Side-chain substitutions in a minibinder against a YraN family protein

The target was a YraN family protein from Moraxellaceae: MDTIRTPQQQLGDWAEQCATYHAQQQGFHLITQNYHCRGGELDLVLVKNQLLVFMEVKARSNQHYGLASEMLTASKQKKMMKAIQHFLQHYPEYANYDYRFDLFAIQFQYSTQNTINLLQQHRPIPYHYEWIEHAFLWQD

The starting binder had 84 residues in three helices: MTEEDHREFLALAIGILRDRLENDPDIGPIARAILTKQYELKREIYEALEAGEMTEKQRRIVREYKGELRGLARAYREEKRRAR

The target's site comprised a helical face from Gln77 to His90, a loop bearing Pro92, Glu93, Ala95 and Asn96, the strand residue Tyr99, and a tail from Phe136 to Asp140. All structures and changes in binding were computed, not measured. Each mutant was made from the best design so far, called the parent sequence, and compared with it.

1. The first mutant combined p.Glu3Arg in helix 1 with p.Lys42Tyr in helix 2. Binder Glu3 had grazed target Trp138, and Lys42 had formed a salt bridge with target Asp140. The pair produced far looser predicted binding. The binder could not be placed reliably, perhaps because tyrosine lacks the charge for that bridge, though neither substitution was tested alone.

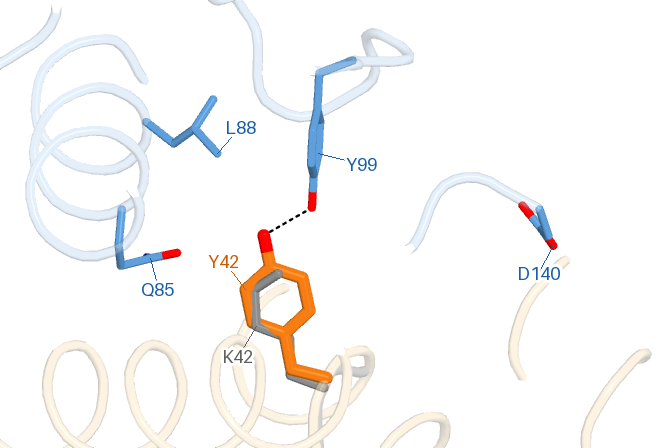
Binder p.Lys42Tyr, with the old side chain gray, the new one orange, and target Gln85, Leu88, Tyr99 and Asp140 blue. Dashes in these pictures mark polar contacts in a single prediction; some don't hold up in repeat predictions, and the text doesn't count them.

2. In helix 3, p.Lys66Arg replaced a lysine hydrogen-bonded to the backbone of target Asp140. The binder's modelled hold loosened greatly. No dependable arrangement emerged, so the contacts could not explain why a swap that kept the charge cost so much.

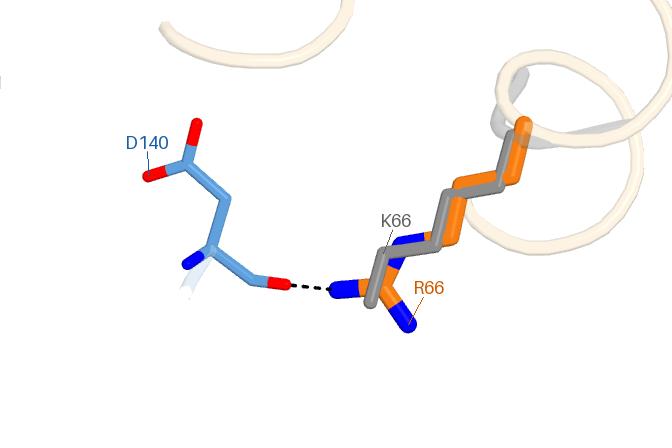
Binder p.Lys66Arg beside target Asp140.

3. In helix 1, p.Arg20Gln replaced an arginine that lay against target Gln89 and hydrogen-bonded to its backbone. The prediction was a large impairment. The binder's position became uncertain; glutamine, shorter and uncharged, may have been unable to reach that backbone.

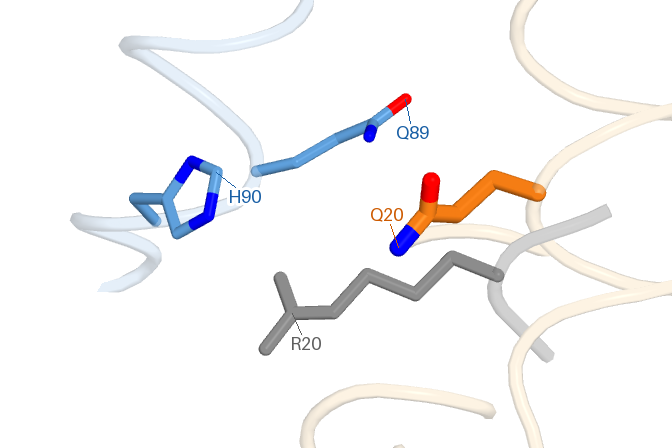
Binder p.Arg20Gln with target Gln89 and His90.

4. Next, p.Ile34Leu in helix 2 accompanied p.Lys80Leu in helix 3. Binder Ile34 had rested on target Pro92, while Lys80 had formed a salt bridge with target Glu93. The substitutions rendered the modelled binder far less sticky. It found no clear placement, which could reflect the altered branching, the lost charge or both.

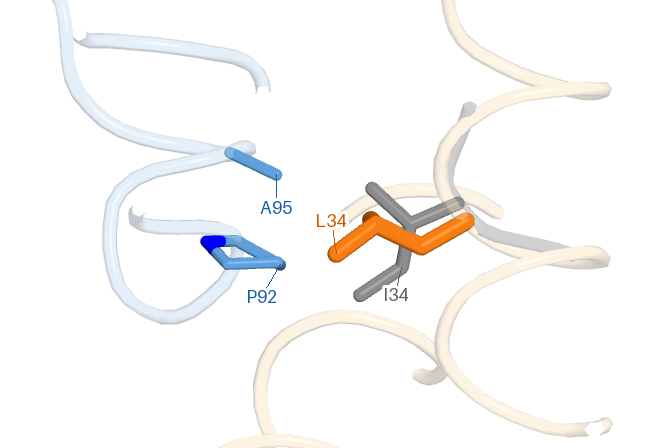
Binder p.Ile34Leu, overlaid on the parent's pose, with target Pro92 and Ala95.

5. In helix 1, p.Ile16Met changed a residue nestled against target Lys82, Gln85 and His86. It made for a far better predicted binder and was carried forward. Methionine kept all three partners, and its longer, flexible chain plausibly fitted them better. Elsewhere, binder Leu17 shifted from target Gln85 to Gln89, Arg20 gained contact with target His90, and Ala73 left target Asn96.

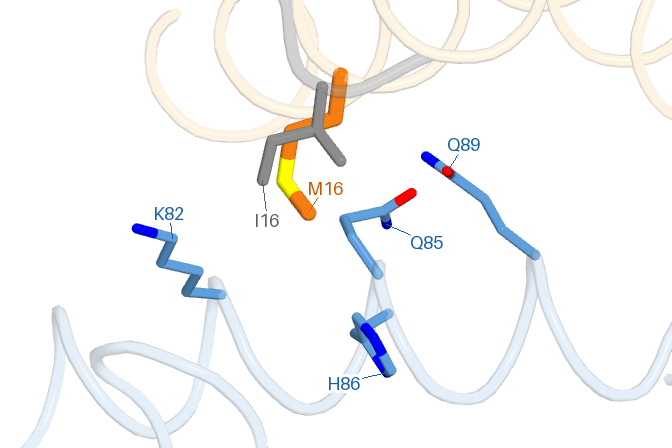
Binder p.Ile16Met with target Lys82, Gln85, His86 and Gln89.

6. At the same position, p.Met16Gln replaced the methionine lying against target Lys82, Gln85 and His86. The computed result was a steep regression from the parent sequence. Glutamine only brushed target Gln85, His86 and Gln89. Since it resembles methionine in size but ends in a polar amide, this spot seemed to need nonpolar character as well as reach.

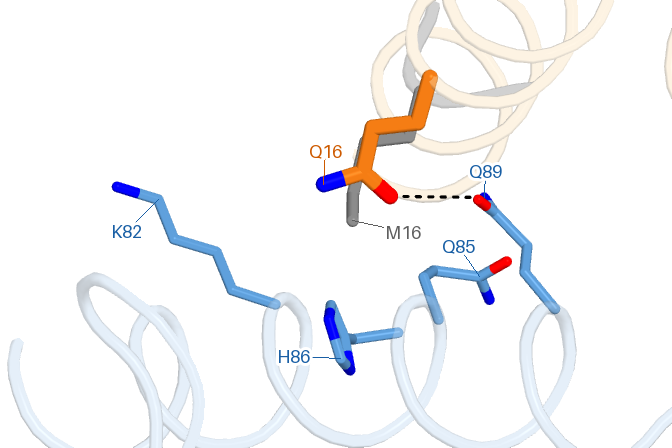
Binder p.Met16Gln with target Lys82, Gln85, His86 and Gln89.

7. This mutant joined p.Leu12His in helix 1 to p.Lys66Arg. Binder Leu12 had contacted target Met81 and Lys82, while Lys66 now only skimmed target Asp140. Together they produced much looser predicted binding. Arg66 hydrogen-bonded to the Asp140 backbone, but His12 kept only Lys82. Losing the nonpolar contact with Met81 may have hurt, although p.Lys66Arg had already fared poorly alone.

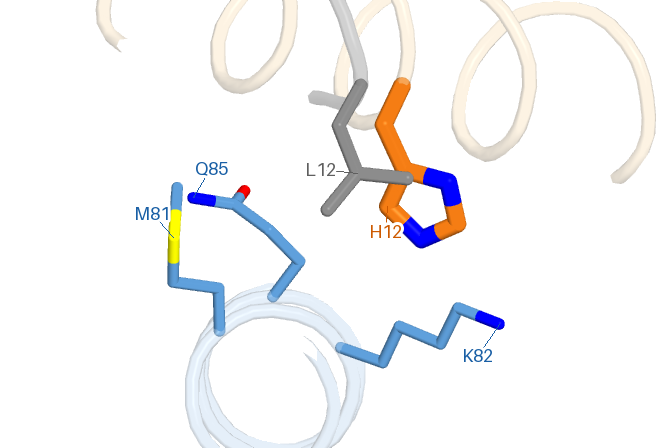
Binder p.Leu12His with target Met81, Lys82 and Gln85.

8. The substitutions p.Gln38Phe in helix 2 and p.Leu69Ile in helix 3 altered two marginal contacts. Binder Gln38 had grazed target Leu88 and Ala95, and Leu69 had grazed target Ala95 and Asn96. With both, the computed hold weakened sharply. No trustworthy complex remained to reveal the cause.

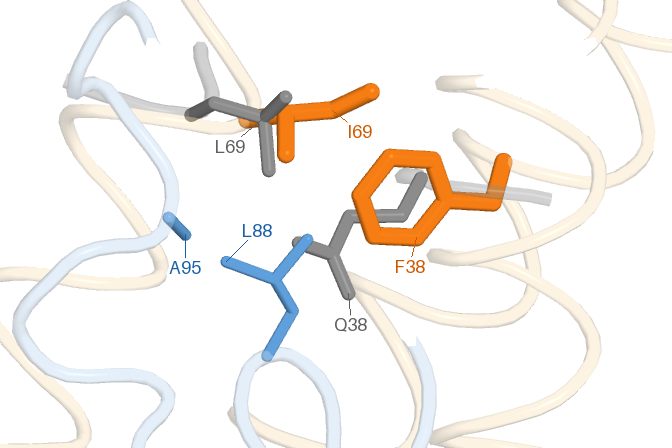
Binder p.Gln38Phe and p.Leu69Ile, overlaid on the parent's pose, with target Leu88 and Ala95.

9. Here p.Glu8Arg in helix 1 came with p.Ile45Phe in helix 2. Binder Glu8 had lightly touched target Lys78, and Ile45 had leaned on target Asp140. The prediction was a probable wash, and the parent sequence stayed. Arg8 brushed target Met81 and Phe45 still met Asp140, suggesting tolerant positions, unless opposing effects cancelled.

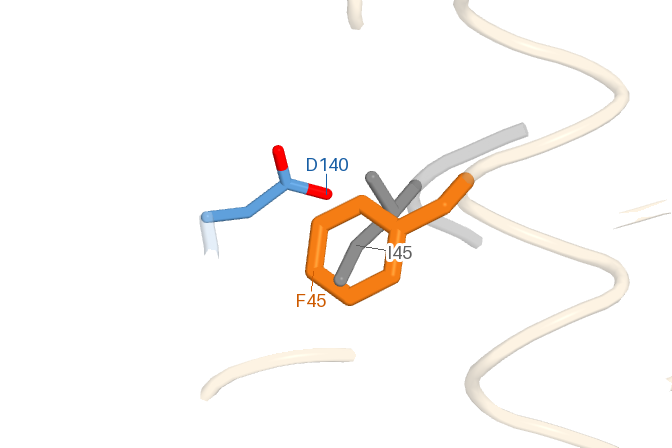
Binder p.Ile45Phe beside target Asp140.

10. Another mutant paired p.Ala31Asp in helix 2 with p.Lys80Arg. Binder Ala31 had scarcely reached target Pro92, while Lys80 had formed its salt bridge with target Glu93. The pair left the modelled binder far less sticky. Its placement was unresolved; a new charge beside proline or a bulkier partner for Glu93 could have been responsible.

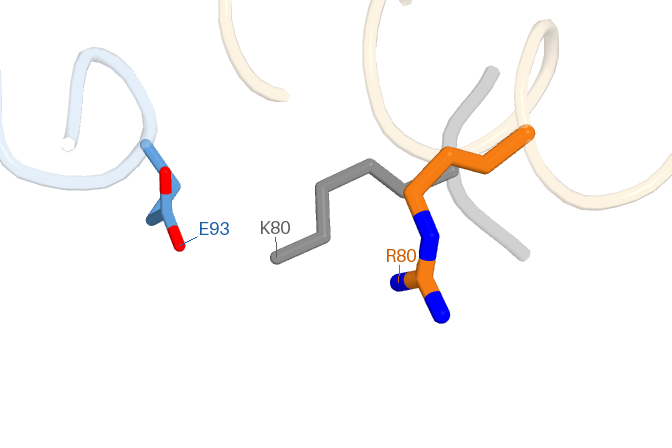
Binder p.Lys80Arg, overlaid on the parent's pose, with target Glu93.

11. The substitutions p.Leu12Ile and p.Leu69Phe revisited two leucines. Binder Leu12 had sat against target Met81 and Lys82, and Leu69 had skimmed target Ala95 and Asn96. They made for a better predicted binder, and both entered the parent sequence. Ile12 added target Lys78 to its partners, and Phe69 settled onto Ala95 and Asn96. Binder Glu8, Phe9 and Leu17 also gained contact with target Met81, Ile84 and Gln85, respectively. Fuller packing probably helped, but neither substitution could be credited alone.

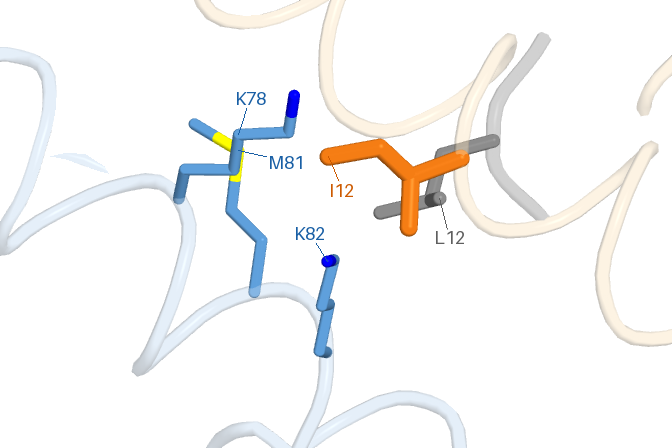
Binder p.Leu12Ile with target Lys78, Met81 and Lys82.

12. In helix 1, p.His6Ile replaced a histidine that by now hydrogen-bonded to target Asp140. A large regression was predicted. Ile6 found no lasting partner and the binder sat differently, suggesting that the bond, which isoleucine's side chain cannot make, had helped orient it.

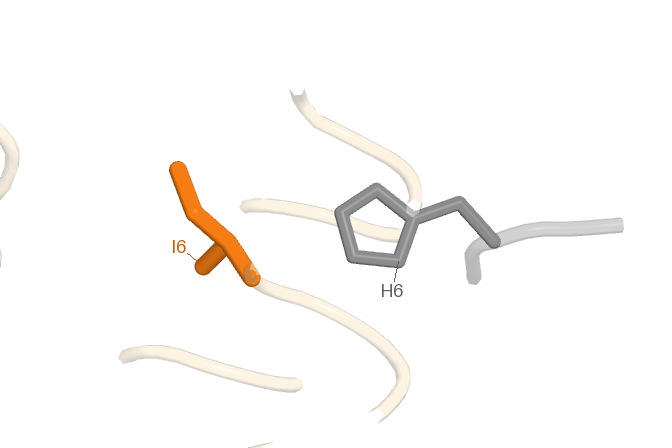
Binder p.His6Ile, with the parent overlaid on the new pose and no target residue near enough to draw.

13. In helix 3, p.Arg77Lys replaced an arginine that lay against target Glu93 and hydrogen-bonded to its backbone. It produced far looser computed binding. Lys77 still touched Glu93 but lost the bond, so charge alone seemed insufficient. Farther away, binder Phe9 lost target Ile84 and Leu137, and Glu8 traded target Met81 for a salt bridge with target Lys78.

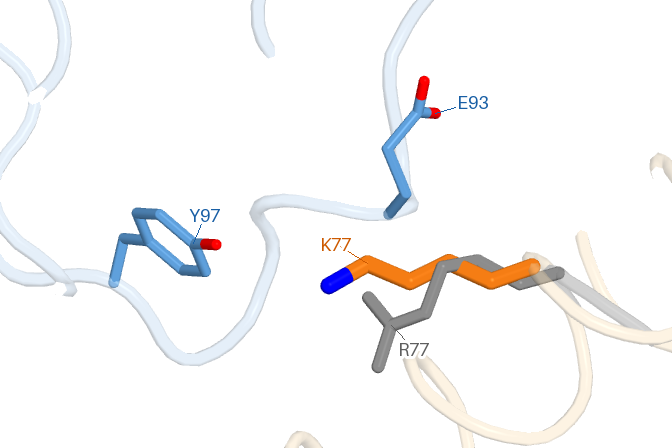
Binder p.Arg77Lys with target Glu93 and Tyr97.

14. Within helix 1, p.Asp5Glu accompanied p.Arg20Val. Binder Asp5 had brushed target Gln77, Met81 and Phe136; Arg20 had contacted target Gln89 and His90 and bonded to the Gln89 backbone. The predicted hold slackened greatly. No reliable placement emerged. Valine's side chain cannot supply that hydrogen bond, a plausible cause given the result with p.Arg20Gln, though p.Asp5Glu may have contributed.

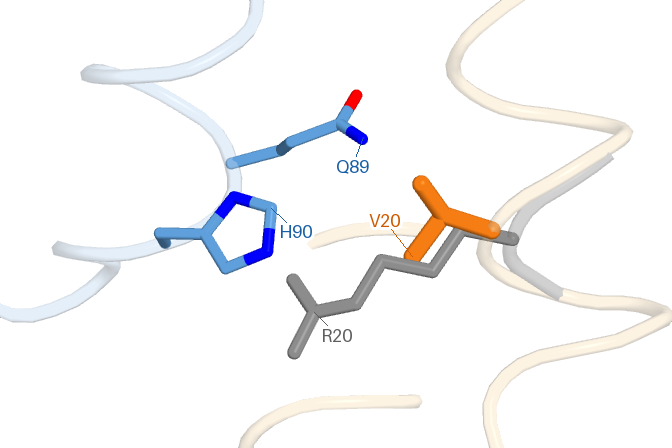
Binder p.Arg20Val, overlaid on the parent's pose, with target Gln89 and His90.

15. This mutant combined p.Lys42Met with p.Arg70Lys in helix 3. Binder Lys42 had formed a salt bridge with target Asp140, and Arg70 had rested on target Asn96. The computed outcome was a severe impairment. The binder adopted another orientation, with Met42 grazing target Leu137 and Lys70 lacking a stable partner. Either lost contact might have let it move.

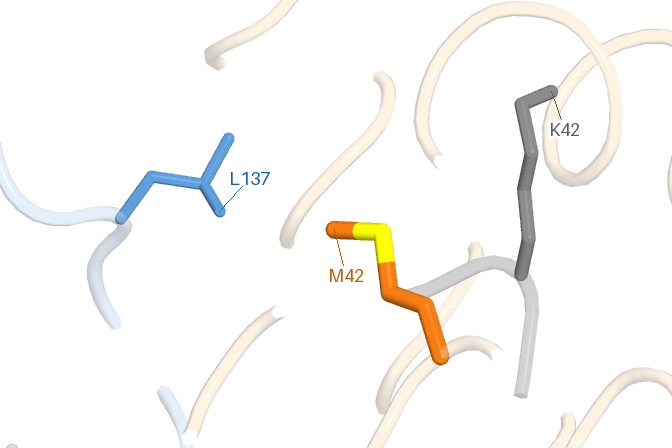
Binder p.Lys42Met near target Leu137, with the parent overlaid on the new pose.

16. In helix 2, p.Ile34Lys replaced the isoleucine resting on target Pro92. It rendered the binder far less sticky in the prediction. The complex was poorly defined, possibly because a charged, flexible side chain was a poor match for proline's nonpolar ring.

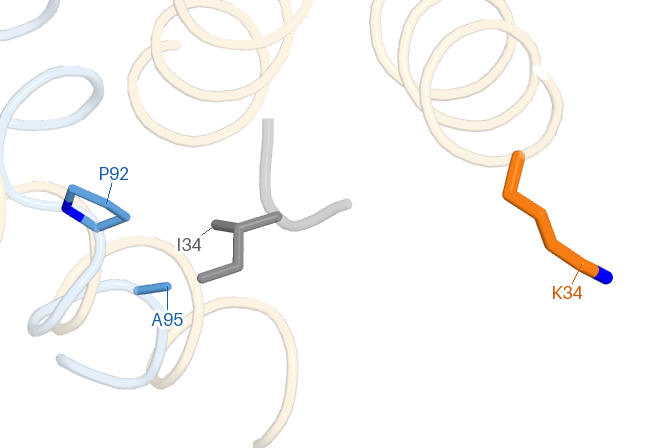
Binder p.Ile34Lys, overlaid on the parent's pose, with target Pro92 and Ala95.

17. On its own, p.Lys42Leu replaced the lysine paired with target Asp140. It made for a far worse predicted binder. Leu42 kept no consistent contact, and the binder sat differently. Tyrosine, methionine and leucine all removed the charge here, and this single substitution gave the clearest sign that the salt bridge mattered.

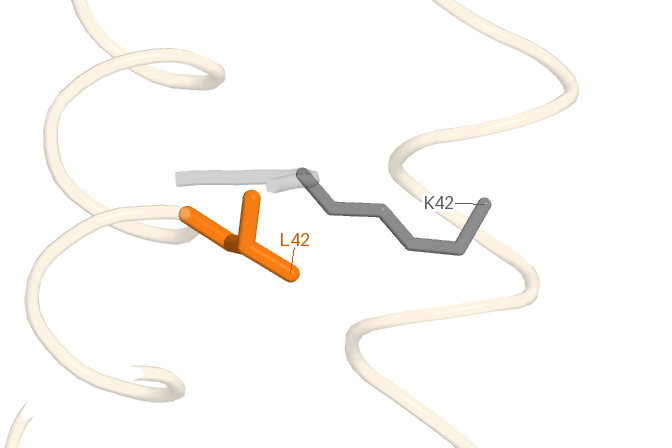
Binder p.Lys42Leu, with the parent overlaid on the new pose and no target residue near enough to draw.

The best design carried p.Leu12Ile, p.Ile16Met and p.Leu69Phe. It was predicted to bind far better than the starting binder, through a confidently modelled interface.

Its sequence was: MTEEDHREFLAIAIGMLRDRLENDPDIGPIARAILTKQYELKREIYEALEAGEMTEKQRRIVREYKGEFRGLARAYREEKRRAR

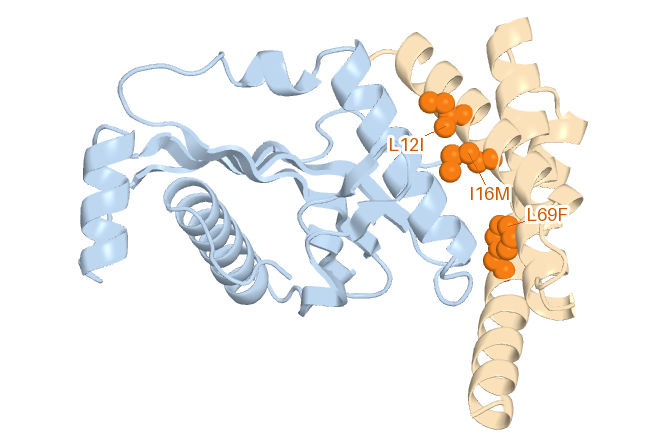
The final complex, with the target pale blue, the binder pale orange, and side chains changed from the start as orange spheres.

The predictions favored nonpolar binder side chains along the target's helix. The clearest case was methionine at position 16, against target Lys82, Gln85 and His86, with binder Phe9 and Leu17 packing on the same helix. Isoleucine at 12 and phenylalanine at 69, the latter over target Ala95 and Asn96, were favored as a pair, and isoleucine at 34 appeared to suit target Pro92.

Around this packing, they favored keeping four polar links from binder to target: Arg20 to the Gln89 backbone, Arg77 to the Glu93 backbone, and both His6 and Lys42 to Asp140. They disfavored shortening those arginines, placing nonpolar residues at binder positions 6 or 42, and placing polar ones at 16 or 34. Even exchanging lysine and arginine was costly at 66 and 77, so side-chain geometry seemed to matter as well as charge.